Client: The target is a BLUF domain-containing protein from Sphingobacteriaceae: MNAHSRPFFALIFVSSVTEILSKEEVSVIVEAERKQSNSNGLSGMAIVLGGNVLRYVEGNEENVIAEFKQASRNYNITNIIKLFDGSIAHRYFENYLFMSNVHPSLSDFKSPEMKEYLEECLSIDSMPMRIIKDFIKNNT
The starting nanobody is: EVQLVESGGGLVQAGGSLRLSCAASGSISSVNVMGWYRQAPGKQRVVVASITRDGTTKYSNSVKGRFTISRDNAKNTVYLQMNSLKPEDTAVYYCWLAFSLAVKYWGQGTQVTVSS

The two are predicted to dock like this:
Amino acid sequence: MNAHSRPFFALIFVSSVTEILSKEEVSVIVEAERKQSNSNGLSGMAIVLGGNVLRYVEGNEENVIAEFKQASRNYNITNIIKLFDGSIAHRYFENYLFMSNVHPSLSDFKSPEMKEYLEECLSIDSMPMRIIKDFIKNNT
Amino acid sequence: EVQLVESGGGLVQAGGSLRLSCAASGSISSVNVMGWYRQAPGKQRVVVASITRDGTTKYSNSVKGRFTISRDNAKNTVYLQMNSLKPEDTAVYYCWLAFSLAVKYWGQGTQVTVSS
């Protein structure tokens, strides 16, 4: 039996934070999420725009699902909403990338090269890329 | 909901030591980041120390070499050993933990007062 032509999995979830995180708190969490993603072979984006958070995760299905379960493992966290899950043919991102308008100095999209890279990824005609693009549009 | 209870604060002379404890009401073994921040009256809160799931620690420059963060997953507890305390360490200390950017908890705080 041949494998599917879609060997990767993708998941998008959104939430709102109850408190604005400080730059130091965001920095520590981003570094930890980046390290965990790298060690689990995951890539994607974490986006903080105002009090709204989007996480896009792609990679091996078991590890993508585990990442979501970790993020949603909160007794009484009621504002995490899954917007997408499904198989994908290719990873869209090479790394864990961070974007924020609350703490812009922590964003990975400061240089013209990185902004162009983001535009190229988001221009791809797919459900997950459209969802990310709409989130950015609706929260800026 | 995970609840966090800090203890171990109090009044101490400059040069002294305190050990803060933060007990969690649930398992912390999968928590991505745990840490301590402090807030002095009229100032913004400042992250003092953090520890990741894999044990990597990070400290603010003002406490590096004097404070040590650790975690005990079996007891669902994170600790802050504070040595060589200075009056400028006086603050309310809050334990916090984060499963993600979207999911974070912190406790009610414990007062540390360092007299000269």

Consultant: The structures and binding effects discussed here are all predicted, not measured.

Client: Numbering each chain sequentially, what about a nanobody with aspartate in place of Arg53 and serine in place of Val103?

Consultant: The predicted effect is strongly negative. Arg53 in CDR2 only grazes the target's Gln36 and Gln70, while Val103 in CDR3 packs against its Ile77. The mutant has no reliable docking, possibly through losing that hydrophobic contact. The starting design remains the reference.

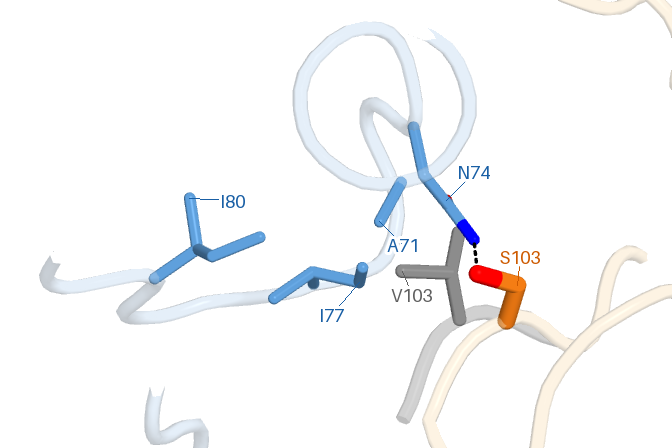
Serine in place of Val103 near target Asn74 and Ile77, with the old side chain gray, the new orange and target residues blue. Throughout, dashed lines are the polar contacts of just the one model drawn; only those that persist from model to model count as bonds in the text.

Client: And glutamate in place of Ser29, valine in place of Asn32 and serine in place of Ala102?

Consultant: This mutant comes out ahead in the prediction and becomes the reference. Ala102 in CDR3 hardly reaches the target, whereas serine hydrogen-bonds to its Ser15 and, through the backbone, its Thr18. In CDR1, Val32 rests on target Ala32 as asparagine did, and position 29 still makes no lasting contact. The new hydrogen bonds plausibly help, though no substitution is isolated.

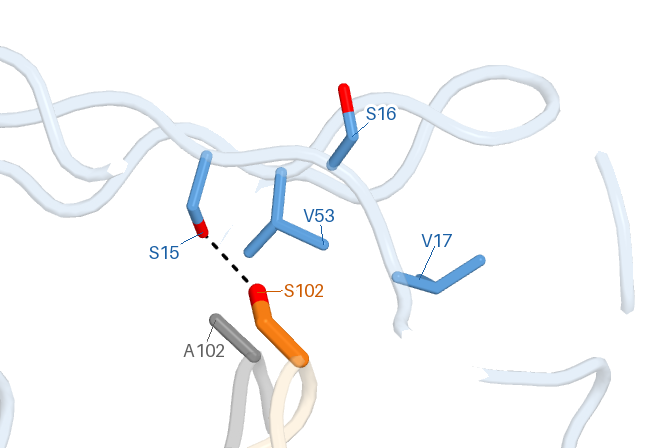
Serine in place of Ala102, with target Ser15, Val17 and Val53.

Client: Tyrosine in place of Asp54, arginine in place of Ser100 and threonine in place of Val103?

Consultant: Predicted affinity is far lower, and no convincing complex emerges. All three original residues touch the target only lightly in the reference, so lost contacts explain little. Arginine may be too large beside target Ile29 and Glu33.

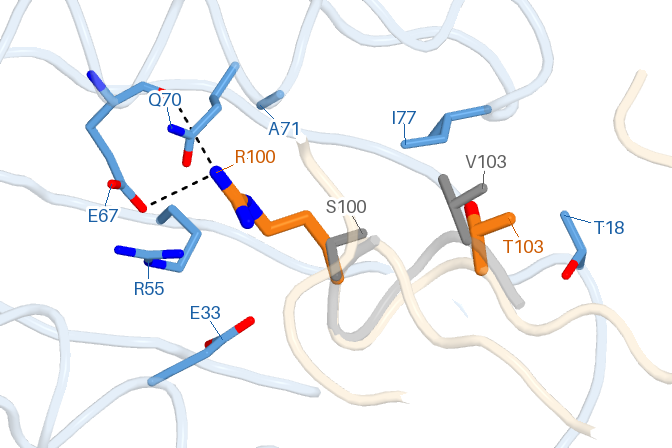
Arginine in place of Ser100 and threonine in place of Val103, with target Thr18, Glu33 and Ala71.

Client: Isoleucine in place of Ser30, with phenylalanine in place of Ser102?

Consultant: The pair is predicted to be very harmful, leaving the docking uncertain. Ser30 merely brushes target Gln70 and Arg73, but Ser102 bonds to target Ser15 and Thr18. Phenylalanine lacks the hydroxyl and probably crowds that site.

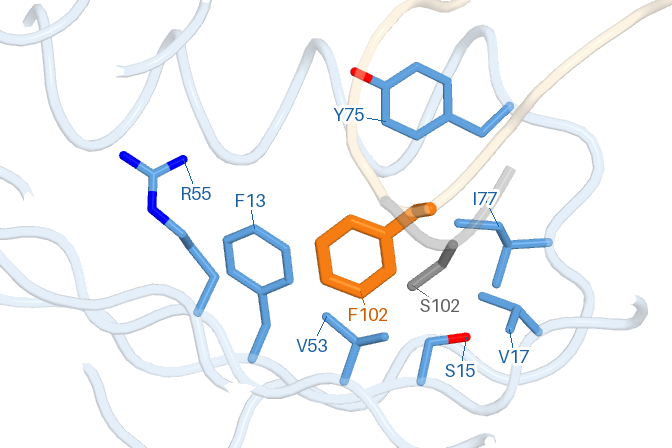
Phenylalanine in place of Ser102, with target Phe13, Ser15 and Val53.

Client: What about glutamine in place of Ser30 and tyrosine in place of Lys104?

Consultant: That is computed to be highly unfavorable, with no dependable placement. Ser30 has little contact to lose, but Lys104 in CDR3 packs on target Leu21 and forms salt bridges with Glu19 and Glu25. A neutral ring likely suits this acidic patch poorly.

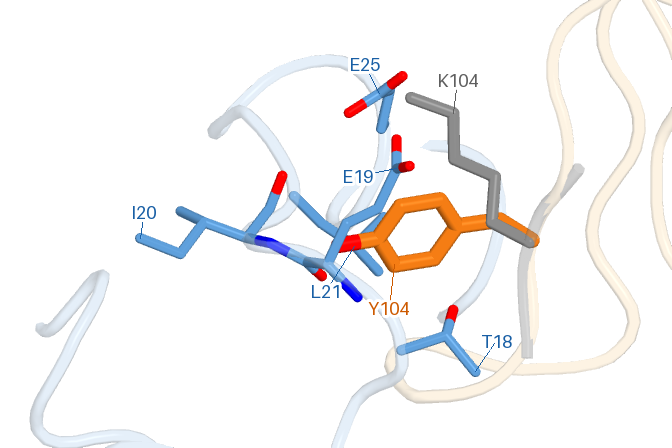
Tyrosine in place of Lys104, laid onto the reference pose, with target Glu19, Leu21 and Glu25.

Client: Phenylalanine in place of Ser50 and glutamate in place of Asp54?

Consultant: Predicted affinity is lower. Phe50 in CDR2 packs on target Val28, which serine only skims. Glu54 grazes target Ala32 and Gln36 instead of Lys35, and the nanobody's Thr56 loses its hydrogen bond to that lysine. The added packing may not make up for this.

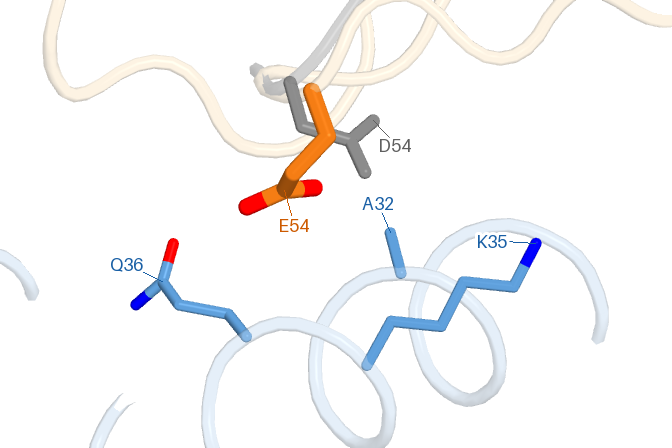
Glutamate in place of Asp54, with target Ala32, Lys35 and Gln36.

Client: Isoleucine in place of Val32, methionine in place of Ala98 and tyrosine in place of Ser102?

Consultant: The mutant falls far behind in the prediction and finds no clear binding position. In the reference, Val32 lies against target Ala32, Ala98 in CDR3 against target Ile29, and Ser102 bonds to target Ser15 and Thr18. Extra bulk at the two small CDR3 residues is a plausible cause.

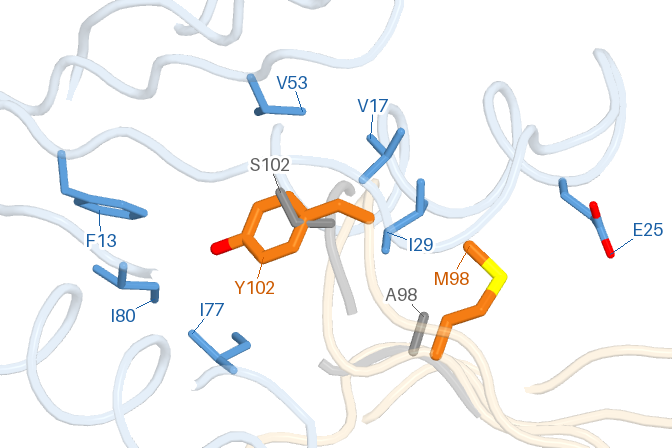
Tyrosine in place of Ser102 and methionine in place of Ala98, with target Phe13, Ile29 and Val53.

Client: Isoleucine in place of Val31 and leucine in place of Phe99?

Consultant: The predicted effect is positive, making this the reference. Leu99 in CDR3 packs on target Asn74, which phenylalanine hardly touches, while position 31 stays without steady contact. The nanobody's Glu29 gains a salt bridge to target Arg73, although its Arg53 loses a hydrogen bond to target Gln70. Leucine's smaller side chain may let the loops settle differently.

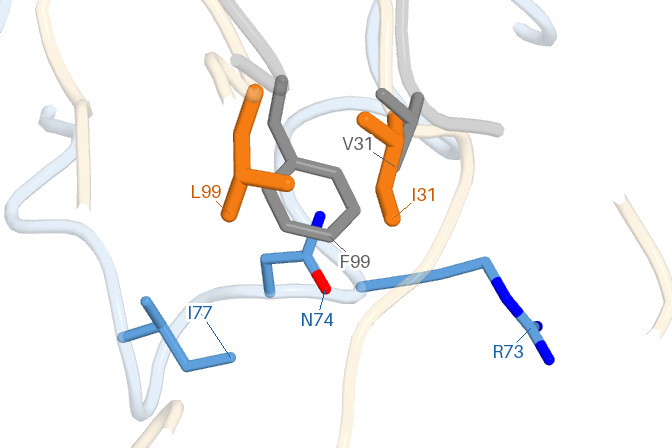
Leucine in place of Phe99 and isoleucine in place of Val31, with target Arg73, Asn74 and Ile77.

Client: Phenylalanine in place of Ile28, threonine in place of Ala98 and phenylalanine in place of Tyr105?

Consultant: Together they are predicted to be very harmful, with no trustworthy pose. Ile28 in CDR1 just reaches target Asn74, and Tyr105 in CDR3 has no stable contact. Ala98 packs on target Ile29, where a branched, polar threonine may fit badly.

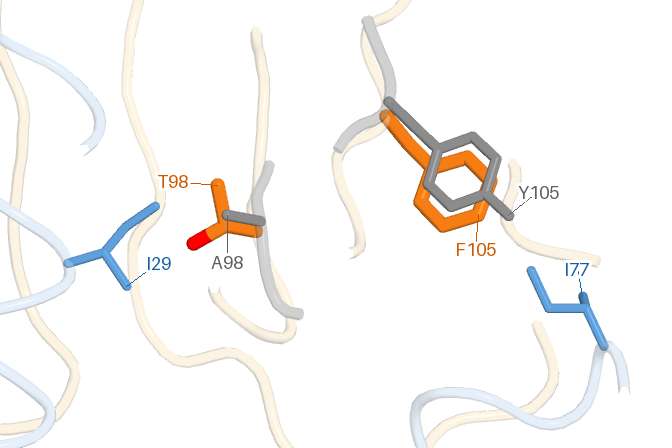
Threonine in place of Ala98 and phenylalanine in place of Tyr105, with target Ile29 and Ile77.

Client: Methionine in place of Val32 and arginine in place of Lys104?

Consultant: These are computed to be favorable and carry forward into the reference. Val32 by now only skims the target helix, whereas the longer methionine packs on its Ala32, Glu33 and Gln36. Arg104 retains the packing on target Leu21 but not lysine's salt bridges, and the nanobody's Glu29 loses its bridge too. Broader packing may outweigh those losses, though either substitution could be responsible.

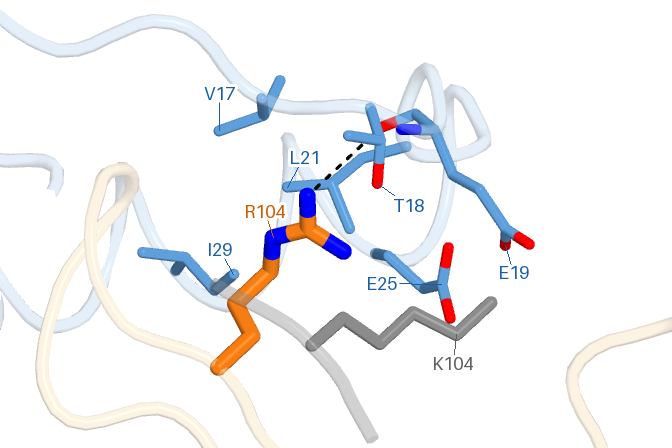
Arginine in place of Lys104, with target Glu19, Leu21 and Glu25.

Client: Glycine in place of Ser100 and histidine in place of Tyr105?

Consultant: Predicted affinity drops sharply. In the reference, Ser100 packs on target Ala71 and hydrogen-bonds to its backbone; glycine does neither and may loosen the loop. His105 loses tyrosine's faint contact with target Arg73, and the salt bridge from framework Arg45 to target Glu25 disappears.

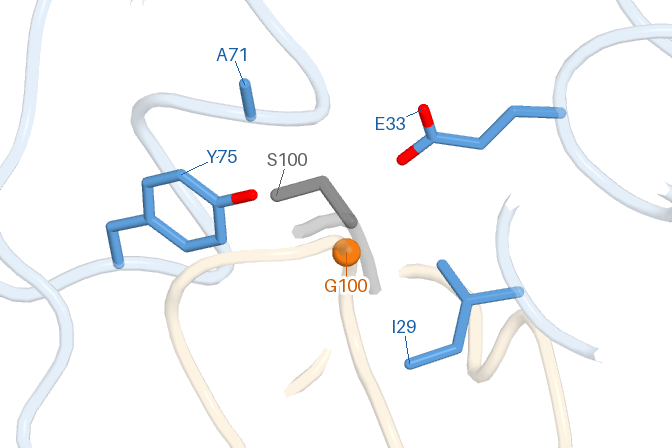
Glycine in place of Ser100, with target Ile29, Glu33, Ala71 and Tyr75.

Client: Tyrosine in place of Asp54, glycine in place of Leu99 and leucine in place of Ser100?

Consultant: The predicted effect is severely negative, with no credible docking. In the reference, Asp54 forms a salt bridge with target Lys35, Leu99 packs on target Arg73, and Ser100 bonds to target Ala71. The substitutions remove the charge, the packing side chain and the hydroxyl, and any could matter.

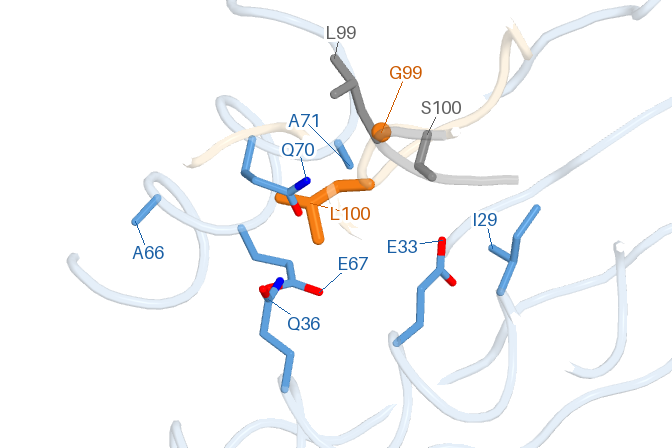
Leucine in place of Ser100 and glycine in place of Leu99, laid onto the reference pose, with target Glu33, Gln70 and Ala71.

Client: Aspartate in place of Leu99 and methionine in place of Ser102?

Consultant: This comes out far behind in the prediction. The nanobody shifts, and Asp99 gives up leucine's contacts with target Gln70 and Arg73, scarcely touching Ile29 instead. Met102 trades serine's hydrogen bond to target Ser15 for packing on Val26, Ile29 and Phe98. The new hydrophobic contacts apparently cannot replace the earlier fit.

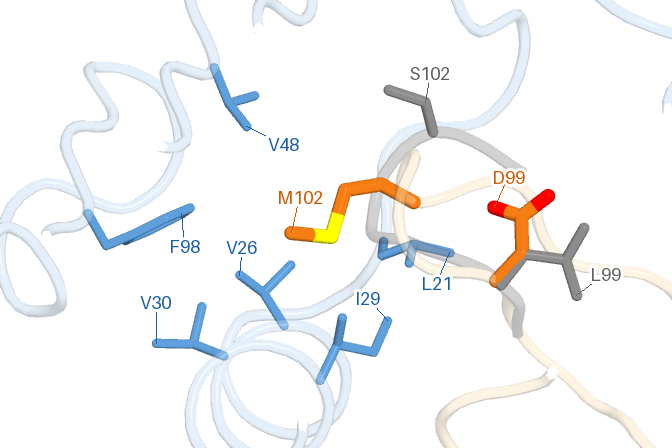
Methionine in place of Ser102 and aspartate in place of Leu99, with the old binder laid onto the new pose beside target Val26, Ile29 and Phe98.

Client: Leucine in place of Ala98 and glycine in place of Arg104?

Consultant: They are computed to be strongly unfavorable, and the binding position becomes unclear. Leucine may overfill the space where Ala98 meets target Ile29, while glycine removes the side chain that rests on target Leu21.

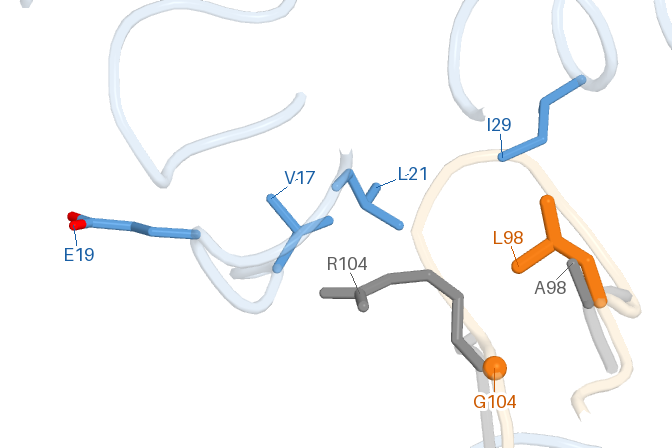
Glycine in place of Arg104 and leucine in place of Ala98, with target Glu19, Leu21 and Ile29.

Client: Phenylalanine in place of Ser50 and glycine in place of Tyr105?

Consultant: Predicted affinity is much lower. Phe50 adds target Glu24 to serine's contact with Val28, but framework Val47 loses its packing on that glutamate and Arg45 its bridge to target Glu25. Gly105 makes no steady contact. The ring may displace the framework, or glycine may destabilize CDR3.

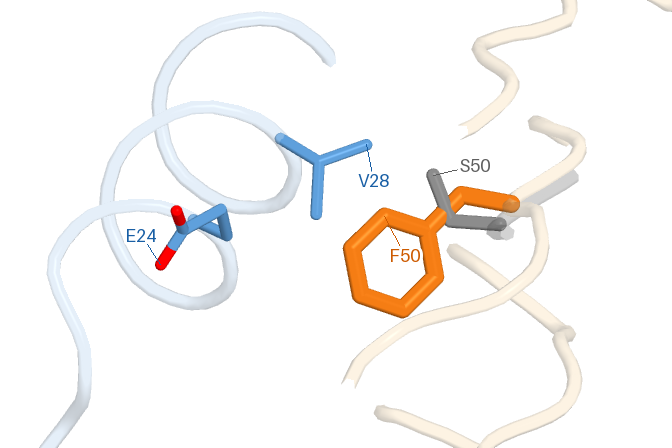
Phenylalanine in place of Ser50, with target Glu24 and Val28.

Client: Which design is best overall?

Consultant: The one carrying Glu29, Ile31, Met32, Leu99, Ser102 and Arg104. It comes out far ahead of the start in the prediction, with moderate confidence in its interface. Its sequence is: EVQLVESGGGLVQAGGSLRLSCAASGSIESIMVMGWYRQAPGKQRVVVASITRDGTTKYSNSVKGRFTISRDNAKNTVYLQMNSLKPEDTAVYYCWLALSLSVRYWGQGTQVTVSS

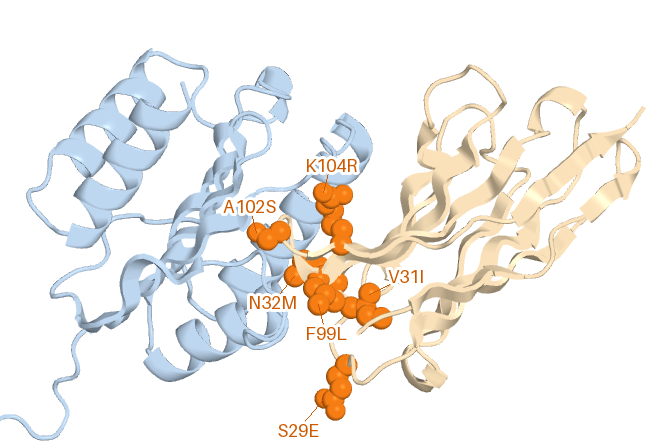
The final complex, with the target pale blue, the nanobody pale orange and side chains that differ from the start as orange spheres.

Client: What does this target want from a binder?

Consultant: The predictions favor hydrophobic cover for the target helix around Val28, Ile29 and Ala32, supplied by the nanobody's Met32, Val33, Trp96, Ala98 and Leu101, the last also reaching target Val48 and Phe98. In CDR3 they favor small serines at 100 and 102, bonding to target Ala71 and Ser15, leucine at 99 against target Arg73, valine at 103, and a long, positive side chain at 104 over target Leu21. Around these, the nanobody's Arg45 pairs with target Glu19 and Glu25, its Asp54 with target Lys35, and its Lys58 with target Glu31.

They disfavor bulk at nanobody positions 50, 98, 100 and 102, glycine substitutions in CDR3, and losing the charge at 54 or 104. Every mutant combines substitutions, so these preferences for single positions remain inferences.